# Fitting a minibinder to a greasy surface edged with arginines

How do you cover an oily patch of protein when positive charges sit all around it? Nonpolar side chains favor being buried, while arginines need water or a polar partner, and a binder has to accommodate both. We meet that problem on a bacterial target, a mycothiol-dependent maleylpyruvate isomerase metal-binding domain-containing protein. Every verdict on binding here, like every structure, comes from computation rather than experiment.

Here is the target: MDSDAIWHHIDTERAALADILETLPDDAWRVPSLCDAWTVRDVAAHLCFAQAGIRDILRPALRSGLRYNATIRTSAIDSPLTHPEIIATLRGFAGSRRTAVGVTEREALLDTLIHTQDICVPLDIDHRAPTDAAVAALERVIWWSRRMPLGPRLRHLHLVATDADWEWGSGRRVEGTVQWLLLAAAGRSVAHQHLRGDVRALA

And here is our starting minibinder, 74 residues long: SEFDRELENSIKRVDKIEDLYDAKWMLGLLSEYIKENGTANKLVVELHARTLKRVKEIKKEMIANGLEVPDDDQ

In silico complex, binder last:
Amino acid sequence: MDSDAIWHHIDTERAALADILETLPDDAWRVPSLCDAWTVRDVAAHLCFAQAGIRDILRPALRSGLRYNATIRTSAIDSPLTHPEIIATLRGFAGSRRTAVGVTEREALLDTLIHTQDICVPLDIDHRAPTDAAVAALERVIWWSRRMPLGPRLRHLHLVATDADWEWGSGRRVEGTVQWLLLAAAGRSVAHQHLRGDVRALA
Amino acid sequence: SEFDRELENSIKRVDKIEDLYDAKWMLGLLSEYIKENGTANKLVVELHARTLKRVKEIKKEMIANGLEVPDDDQ
């Protein structure tokens, strides 16, 4: 997938999420997300840091003990953005190809797609990204899984999409839509009930 | 300065980082800072060198424990 297609999908997904957020009553923003310790509001606030520069990140990282997850988690929770400001910020990214320091457009794609579902799934909102965008995000998550000891171990699994001509790996078969495979590969255990095959191998 | 104090505290703690992703992420942030601002701040330079050393130590520990160590291919 080329850079133009990636940024089109990011822009489209951000706009769709902003539209969804605009419909939410205030109590929906307080619902727990699929991200541990984060509400729907916190996930949306995190996505507003998609273009953070070194000046926005280094000092919080130093204060949070040099830990990526702690820095990111705390920054989202401590964000002073109101619900309208979050929505306006997400819409304001349209047409910009700026990424946060140290990440590529592929991380921006997977981050946007996965976190949109971290909001939608707990709220029972049936939102689907285009299948090619979800495949690109899933391939990037798999790329990371082979490079970092993060999330479920995928190397002994055979992942088979039911809604695209796509499969990956070999071994214990797990099948479902690309979007549910993406969430499972990203460590969201709620996805397991939407998959078939050797789902226990994801644990 | 406040920034210098934060850097000094981090230098004391960098050897405690156990997660390869955290260490590599911090190394990337410090590298970007140096790229934009140069090497005039000696605490940034020291923290960068210590963080690089820590990344190498964690990779060595992962190999010793039978873990896969990814190539740095960004």

The binder's first helix lies against target L58, R59, L62, R63 and L66. Its second runs from target W144 and Y68 across to I54, and its tail reaches target W143 and R147. Each mutant is made from the best design so far, which I'll call the template.

## The two contact helices and their connecting loop

We begin with D19F and Y21F. Bearing these changes, the binder is predicted to bind more strongly. Its D19 has no steady partner, whereas F19 rests on target M148 and P149. Binder position 21, minus its hydroxyl, keeps target Y68, W144 and M148 but lets go of L150. The new nonpolar contact plausibly helps, though we can't separate the two changes. Both enter the template.

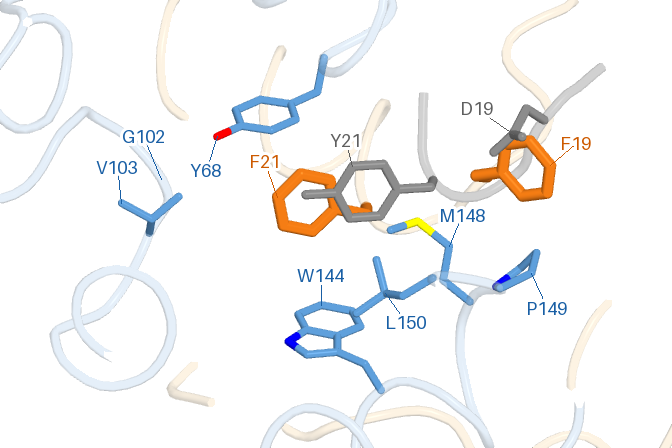
D19F and Y21F, with old side chains in gray, new ones in orange, and target residues including Y68, W144, M148 and P149 in blue. Throughout, dashed lines are the polar contacts of just the one model drawn; only those that persist from model to model count as bonds in the text.

For E6A, L30S and L47S, the model reports greatly impaired binding. Alanine gives up the binder's salt bridges to target R59 and R63, and S30 loses a light touch on target L58. The binder settles differently, with S47 now against target E85 and hydrogen-bonded to T89. I suspect the lost charge pairing matters, but removing two leucines could also unsettle the fold.

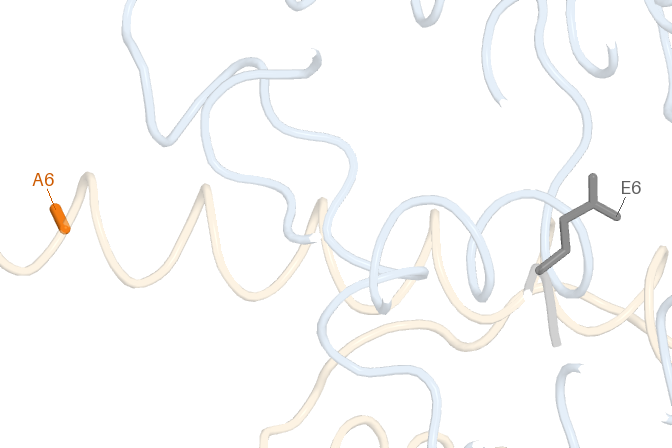
E6A, with the old binder laid onto the new pose and no target residue near enough to draw.

With R13N and I17T, the modelled complex is likely far looser than the template's. In the template, binder I17 leans on target L66, while R13 only grazes G65 and L66. The mutant can't be placed reliably, so we have no new contacts to read. Threonine, smaller and more polar than isoleucine, may cover that leucine poorly.

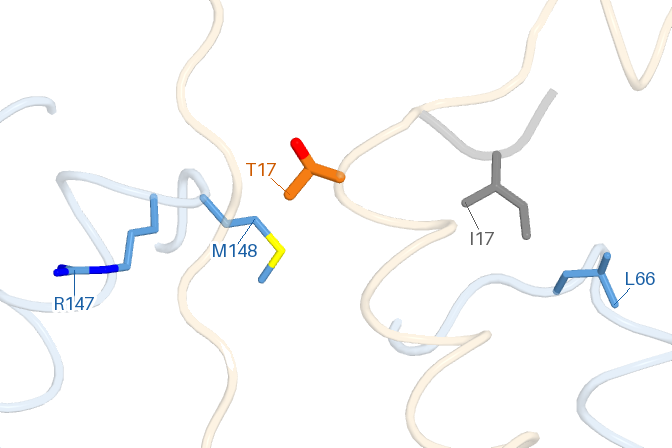
I17T, laid onto the template's pose, with target L66, R147 and M148.

Now we assess E6D with P70D, and the binder is predicted to perform about like the template. The shorter D6 still pairs with target R59 and R63. In the tail, D70 keeps proline's contacts with target W143 and R147 and adds a salt bridge to the latter. An extra ion pair, then, needn't bring a net gain. The template stays.

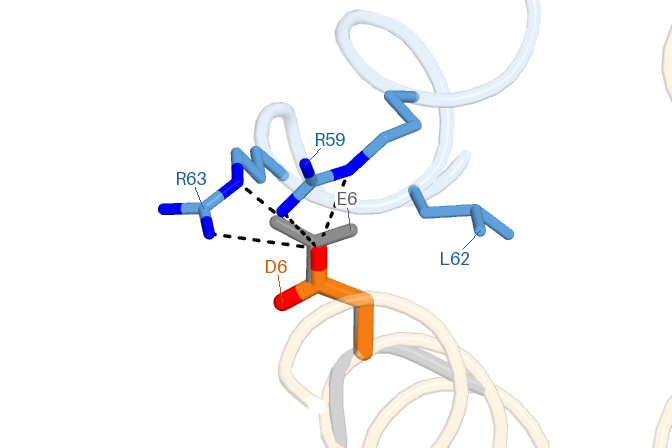
E6D beside target R59, L62 and R63.

E2W, F3Y and D22W leave the predicted hold on the target much looser. In the template, binder E2 pairs with target R59, and F3 lies on target L58, R59 and L62. Binder D22 sits against target R67 and hydrogen-bonds to the backbone of Y68. No dependable arrangement emerges for the mutant, perhaps because bulky rings can't replace the polar interactions of two acids.

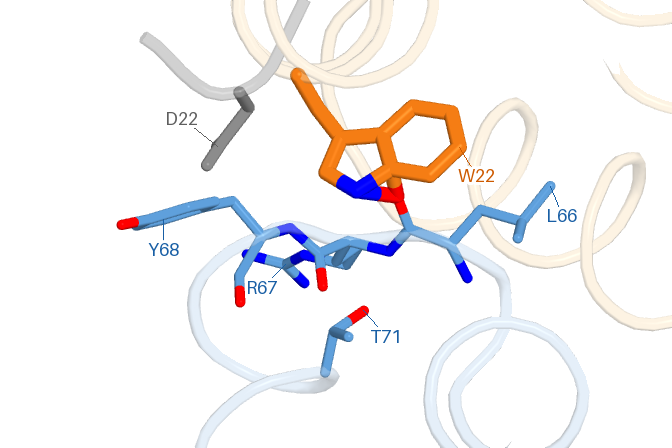
D22W with target L66, R67, Y68 and T71.

Carrying E6R, F21H and E36D, the binder is expected to bind far less strongly, and its placement becomes uncertain. Binder position 6 now brings a positive charge where an acid paired with target R59 and R63, so repulsion is a reasonable guess. Histidine also offers a more polar ring to target Y68, W144 and M148. Binder E36 has only a glancing contact with target I54 to lose.

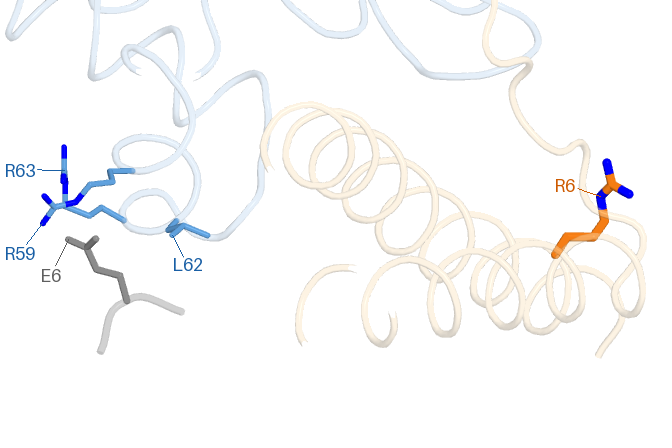
E6R, laid onto the template's pose, with target R59, L62 and R63.

## The middle of the second helix, and the tail

The prediction for L7M, R13H and L29D is severely impaired binding, with no trustworthy pose. In the template, binder L7 meets target L62 and R13 is peripheral, while L29 nestles among target I54, I57, L58 and V101. Burying aspartate there would strip water from a charge without offering it a partner. That is my leading suspect among the three changes.

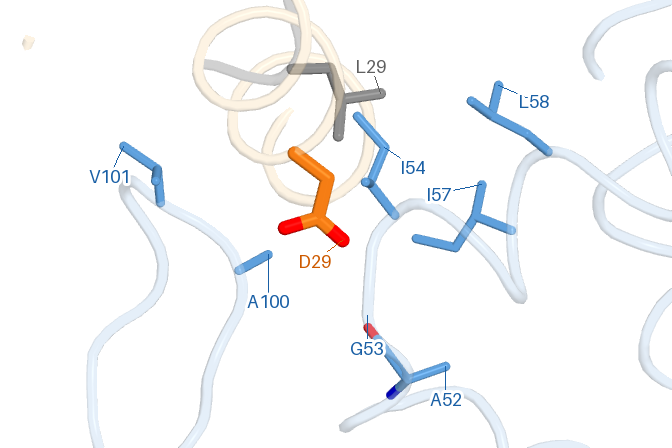
L29D among target residues including I54, I57, L58 and V101.

The computed complex bearing W25N and M26W is likely much looser than the template's. Binder W25 normally spans target I57, A61, R67, Y68 and T71 and hydrogen-bonds to the backbone of V101, while binder M26 touches target L66. The mutant's orientation is unresolved. Asparagine presumably can't fill the space the indole leaves, and a tryptophan one position along points elsewhere on the helix.

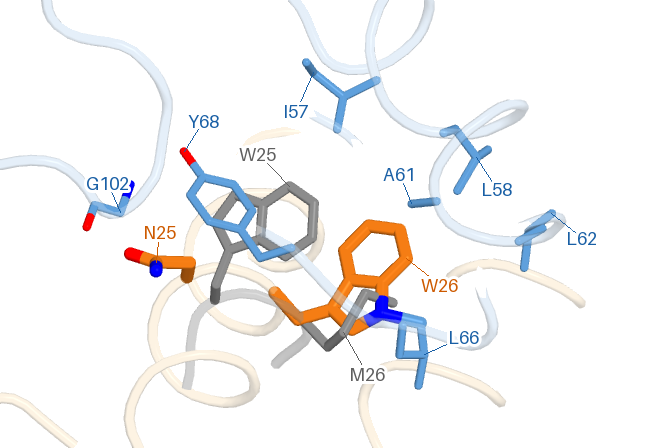
W25N and M26W with target residues including I57, A61, L66 and Y68.

We assess K16E, G28A and P70D, and this binder outperforms the template in the prediction. D70 again pairs with target R147, and this time binder E68 also gains a salt bridge to target R146. Binder A28 brushes target V101 and G102, and position 16 has no steady contact before or after. Alanine may stabilize the helix, and since P70D brought no net gain alongside E6D, I can't credit it alone. All three changes go forward.

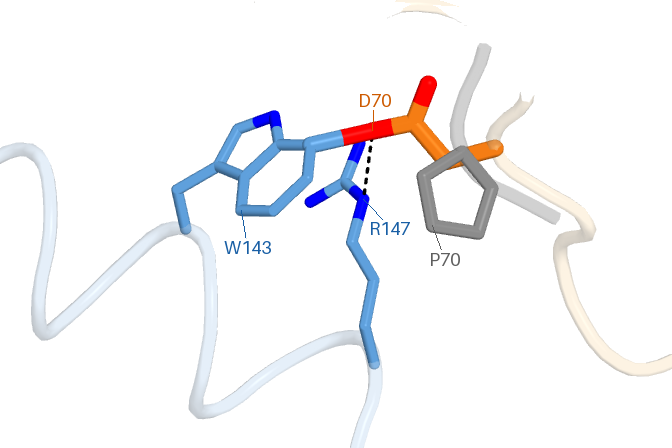
P70D beside target W143 and R147.

E6D, F21Y and W25F leave the modelled grip far looser, without a clear binding position. We have seen D6 tolerated beside the target's arginines, and Y21 meeting target Y68 and W144 in the starting design. Suspicion therefore falls on binder F25, which has a smaller ring and no NH to donate to the backbone of target V101, though the combination could matter too.

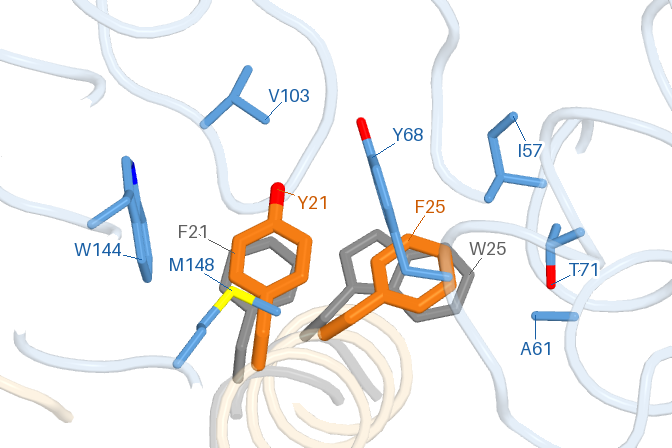
W25F and F21Y with target residues including A61, Y68, T71 and W144.

With R13L, I17E and W25A, the binder is predicted to bind much less strongly, and the model can't settle where it sits. Its R13 has no steady contact to lose. But glutamate puts charge where binder I17 covered target L66, and alanine removes the whole ring that lay against target A61, R67, Y68 and T71. Either change could be costly.

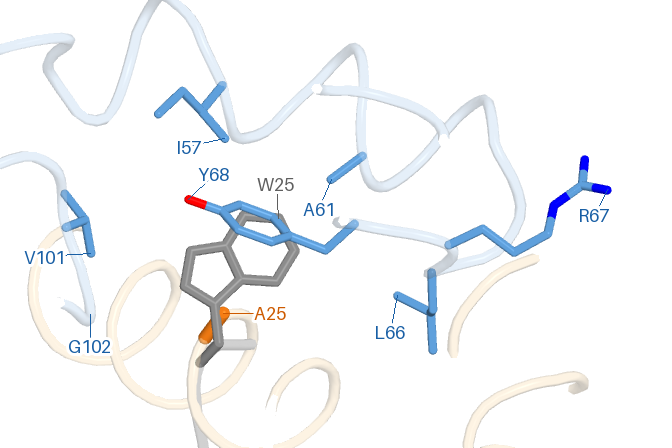
W25A with target residues including A61, R67, Y68 and V101.

For E32N, D70N and Q74N, the model gives impaired binding. Binder N70 makes a backbone hydrogen bond with target R147 but loses the salt bridge and the contact with W143. Binder N32 only skims target V101, where glutamate lay against both I54 and V101, and binder F19 slips off target M148. Position 74 stays unengaged. Lost charge and lost packing may both contribute.

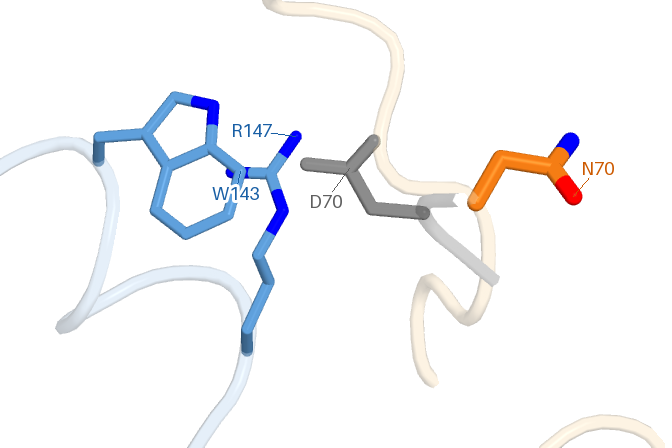
D70N beside target W143 and R147.

Give the binder S10V and D70E, and the predicted complex is likely far looser than the template's. V10 adds target L62 to its contact with L66, and E70 still pairs with target R147, although it leaves W143. Elsewhere, binder V14, E32 and E68 lose their contacts with target L66, V101 and R146, respectively. Perhaps the larger side chains nudge the interface out of register.

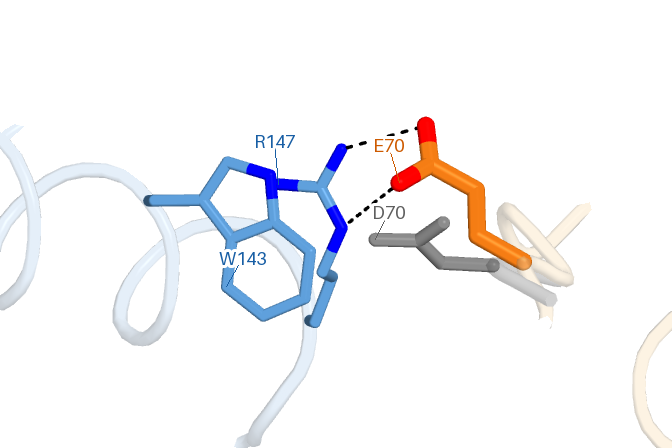
D70E beside target W143 and R147.

## The helical face and the positions around it

We assess W25Y, L30W and E32W, and the modelled binder falls far short of the template. It adopts another pose. Y25 now meets target R55, away from the tryptophan's site by Y68, and W30 grazes target W144 instead of L58. Binder position 32 moves from target I54 and V101 to M148, P149 and L150. These rings find partners, but apparently at the expense of the original fit.

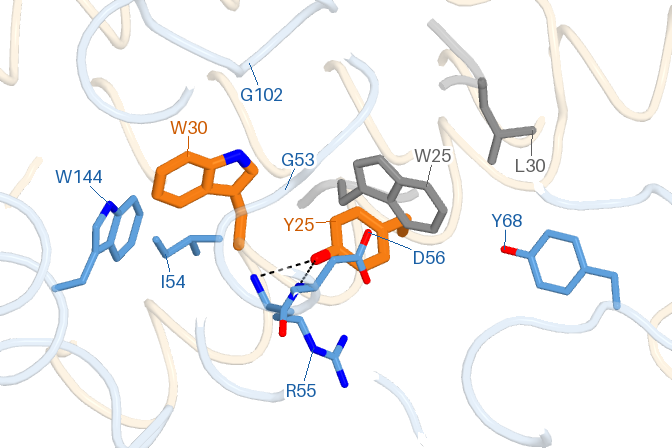
W25Y and L30W with target residues including I54, R55, Y68 and W144.

S10G, L20Q and I58L leave the predicted hold tighter than the template's. Glycine lightens the contact with target L66, and binder positions 20 and 58 have no steady target partner before or after. Binder E68 now lies against target R146 and forms a backbone-to-backbone hydrogen bond with it, while binder E32 loses target V101. The binder may be seating itself a little differently. We carry all three changes forward.

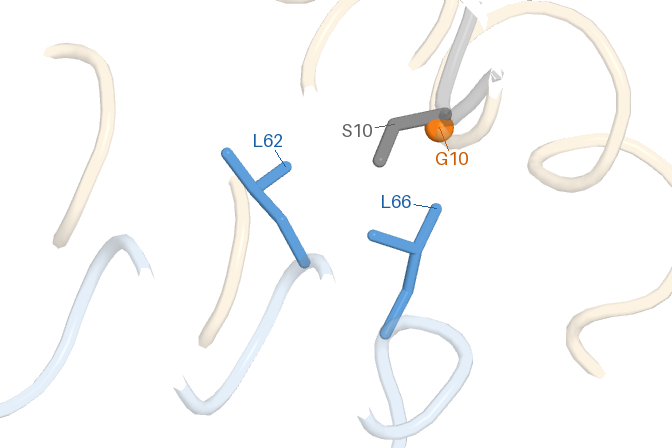
S10G beside target L62 and L66.

Bearing I11L and L27Y, the binder is computed to bind more strongly. Neither position makes a steady target contact in either version, and binder F21 actually loses its contact with target M148. So the contacts don't explain this gain, though an effect on the binder's own packing is possible. Both changes join the template.

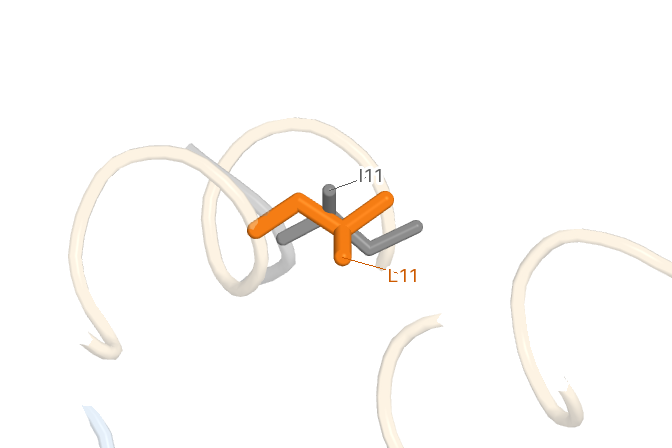
I11L, with no target residue near enough to draw.

The model's answer for E16W, F21I and L47W is sharply impaired binding. Binder F21 rests on target Y68, V103 and W144, and isoleucine keeps none of them. The new tryptophans lose their predecessors' faint contacts with target R67 and L62, and binder F3 and E6 also come away from target L62. The missing aromatic ring may matter, as may the added bulk.

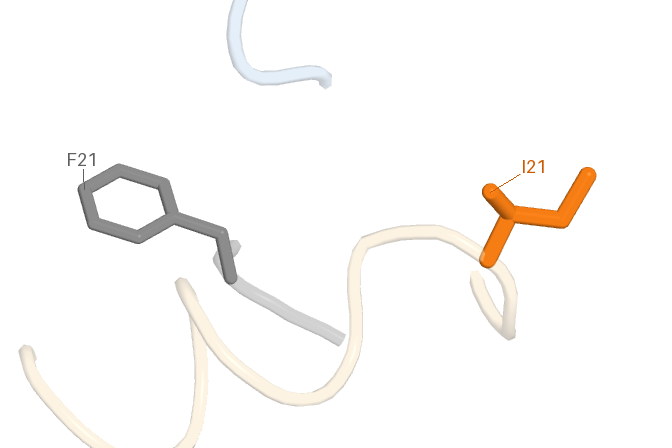
F21I, with the old binder laid onto the new pose and no target residue near enough to draw.

With W25F and V69P, the computed complex is likely much looser than the template's. F25 retains target I57, A61, Y68 and T71 but loses R67. Binder V14, F19 and F21 lose target L66, L150 and V103, respectively, although F21 regains M148. Position 69 only brushes target R147 either way. The smaller ring may shift the fit, or proline may constrain the tail. We keep the template.

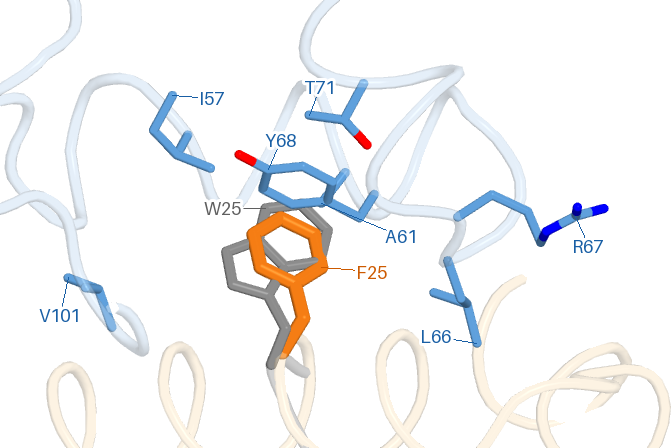
W25F with target residues including I57, A61, R67, Y68 and T71.

## The whole interface

Our best design is the template that took in I11L and L27Y, on top of D19F, Y21F, K16E, G28A, P70D, S10G, L20Q and I58L. It is predicted to bind far better than the start, and its interface is modelled with confidence.

Here is its sequence: SEFDRELENGLKRVDEIEFQFDAKWMYALLSEYIKENGTANKLVVELHARTLKRVKELKKEMIANGLEVDDDDQ

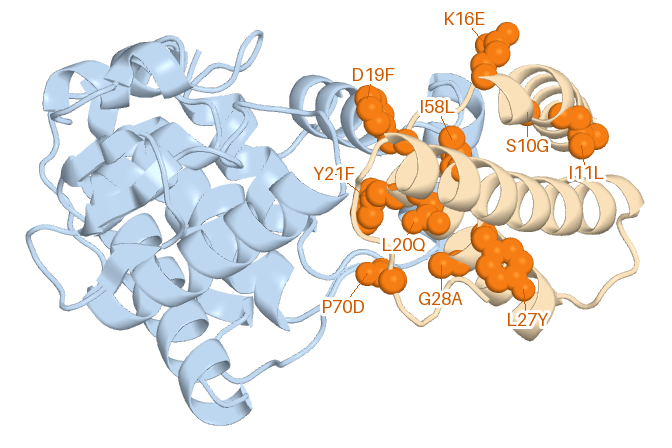
The final complex, with the target pale blue, the binder pale orange, and side chains that differ from the start as orange spheres.

So what does this target want? The predictions favor a nonpolar center built around binder W25, which lies against target I57, A61, R67, Y68 and T71. Every mutant that replaces it fares far worse, even with another aromatic, although each carries other changes too. Beside it, the favored design covers target I54, I57 and L58 with binder L29 and Y33, target L62 with binder F3 and L7, and target L66 with binder V14, I17 and M26. Phenylalanines at binder positions 19 and 21 extend that cover to the target's loop from M148 to L150 and to its Y68 and W144.

Around the edge, the predictions favor acids: glutamate or aspartate at binder position 6 for target R59 and R63, D22 for the backbone of target Y68, E36 for target R55, and E68 and D70 for target R146 and R147.

They disfavor combinations that put charge on the binder's nonpolar positions 17 and 29, remove or reverse those acids, or add tryptophans at new positions. And because improved mutants also carry changes that make no steady contact with the target, the predictions suggest attending to the scaffold that holds the binding face in place.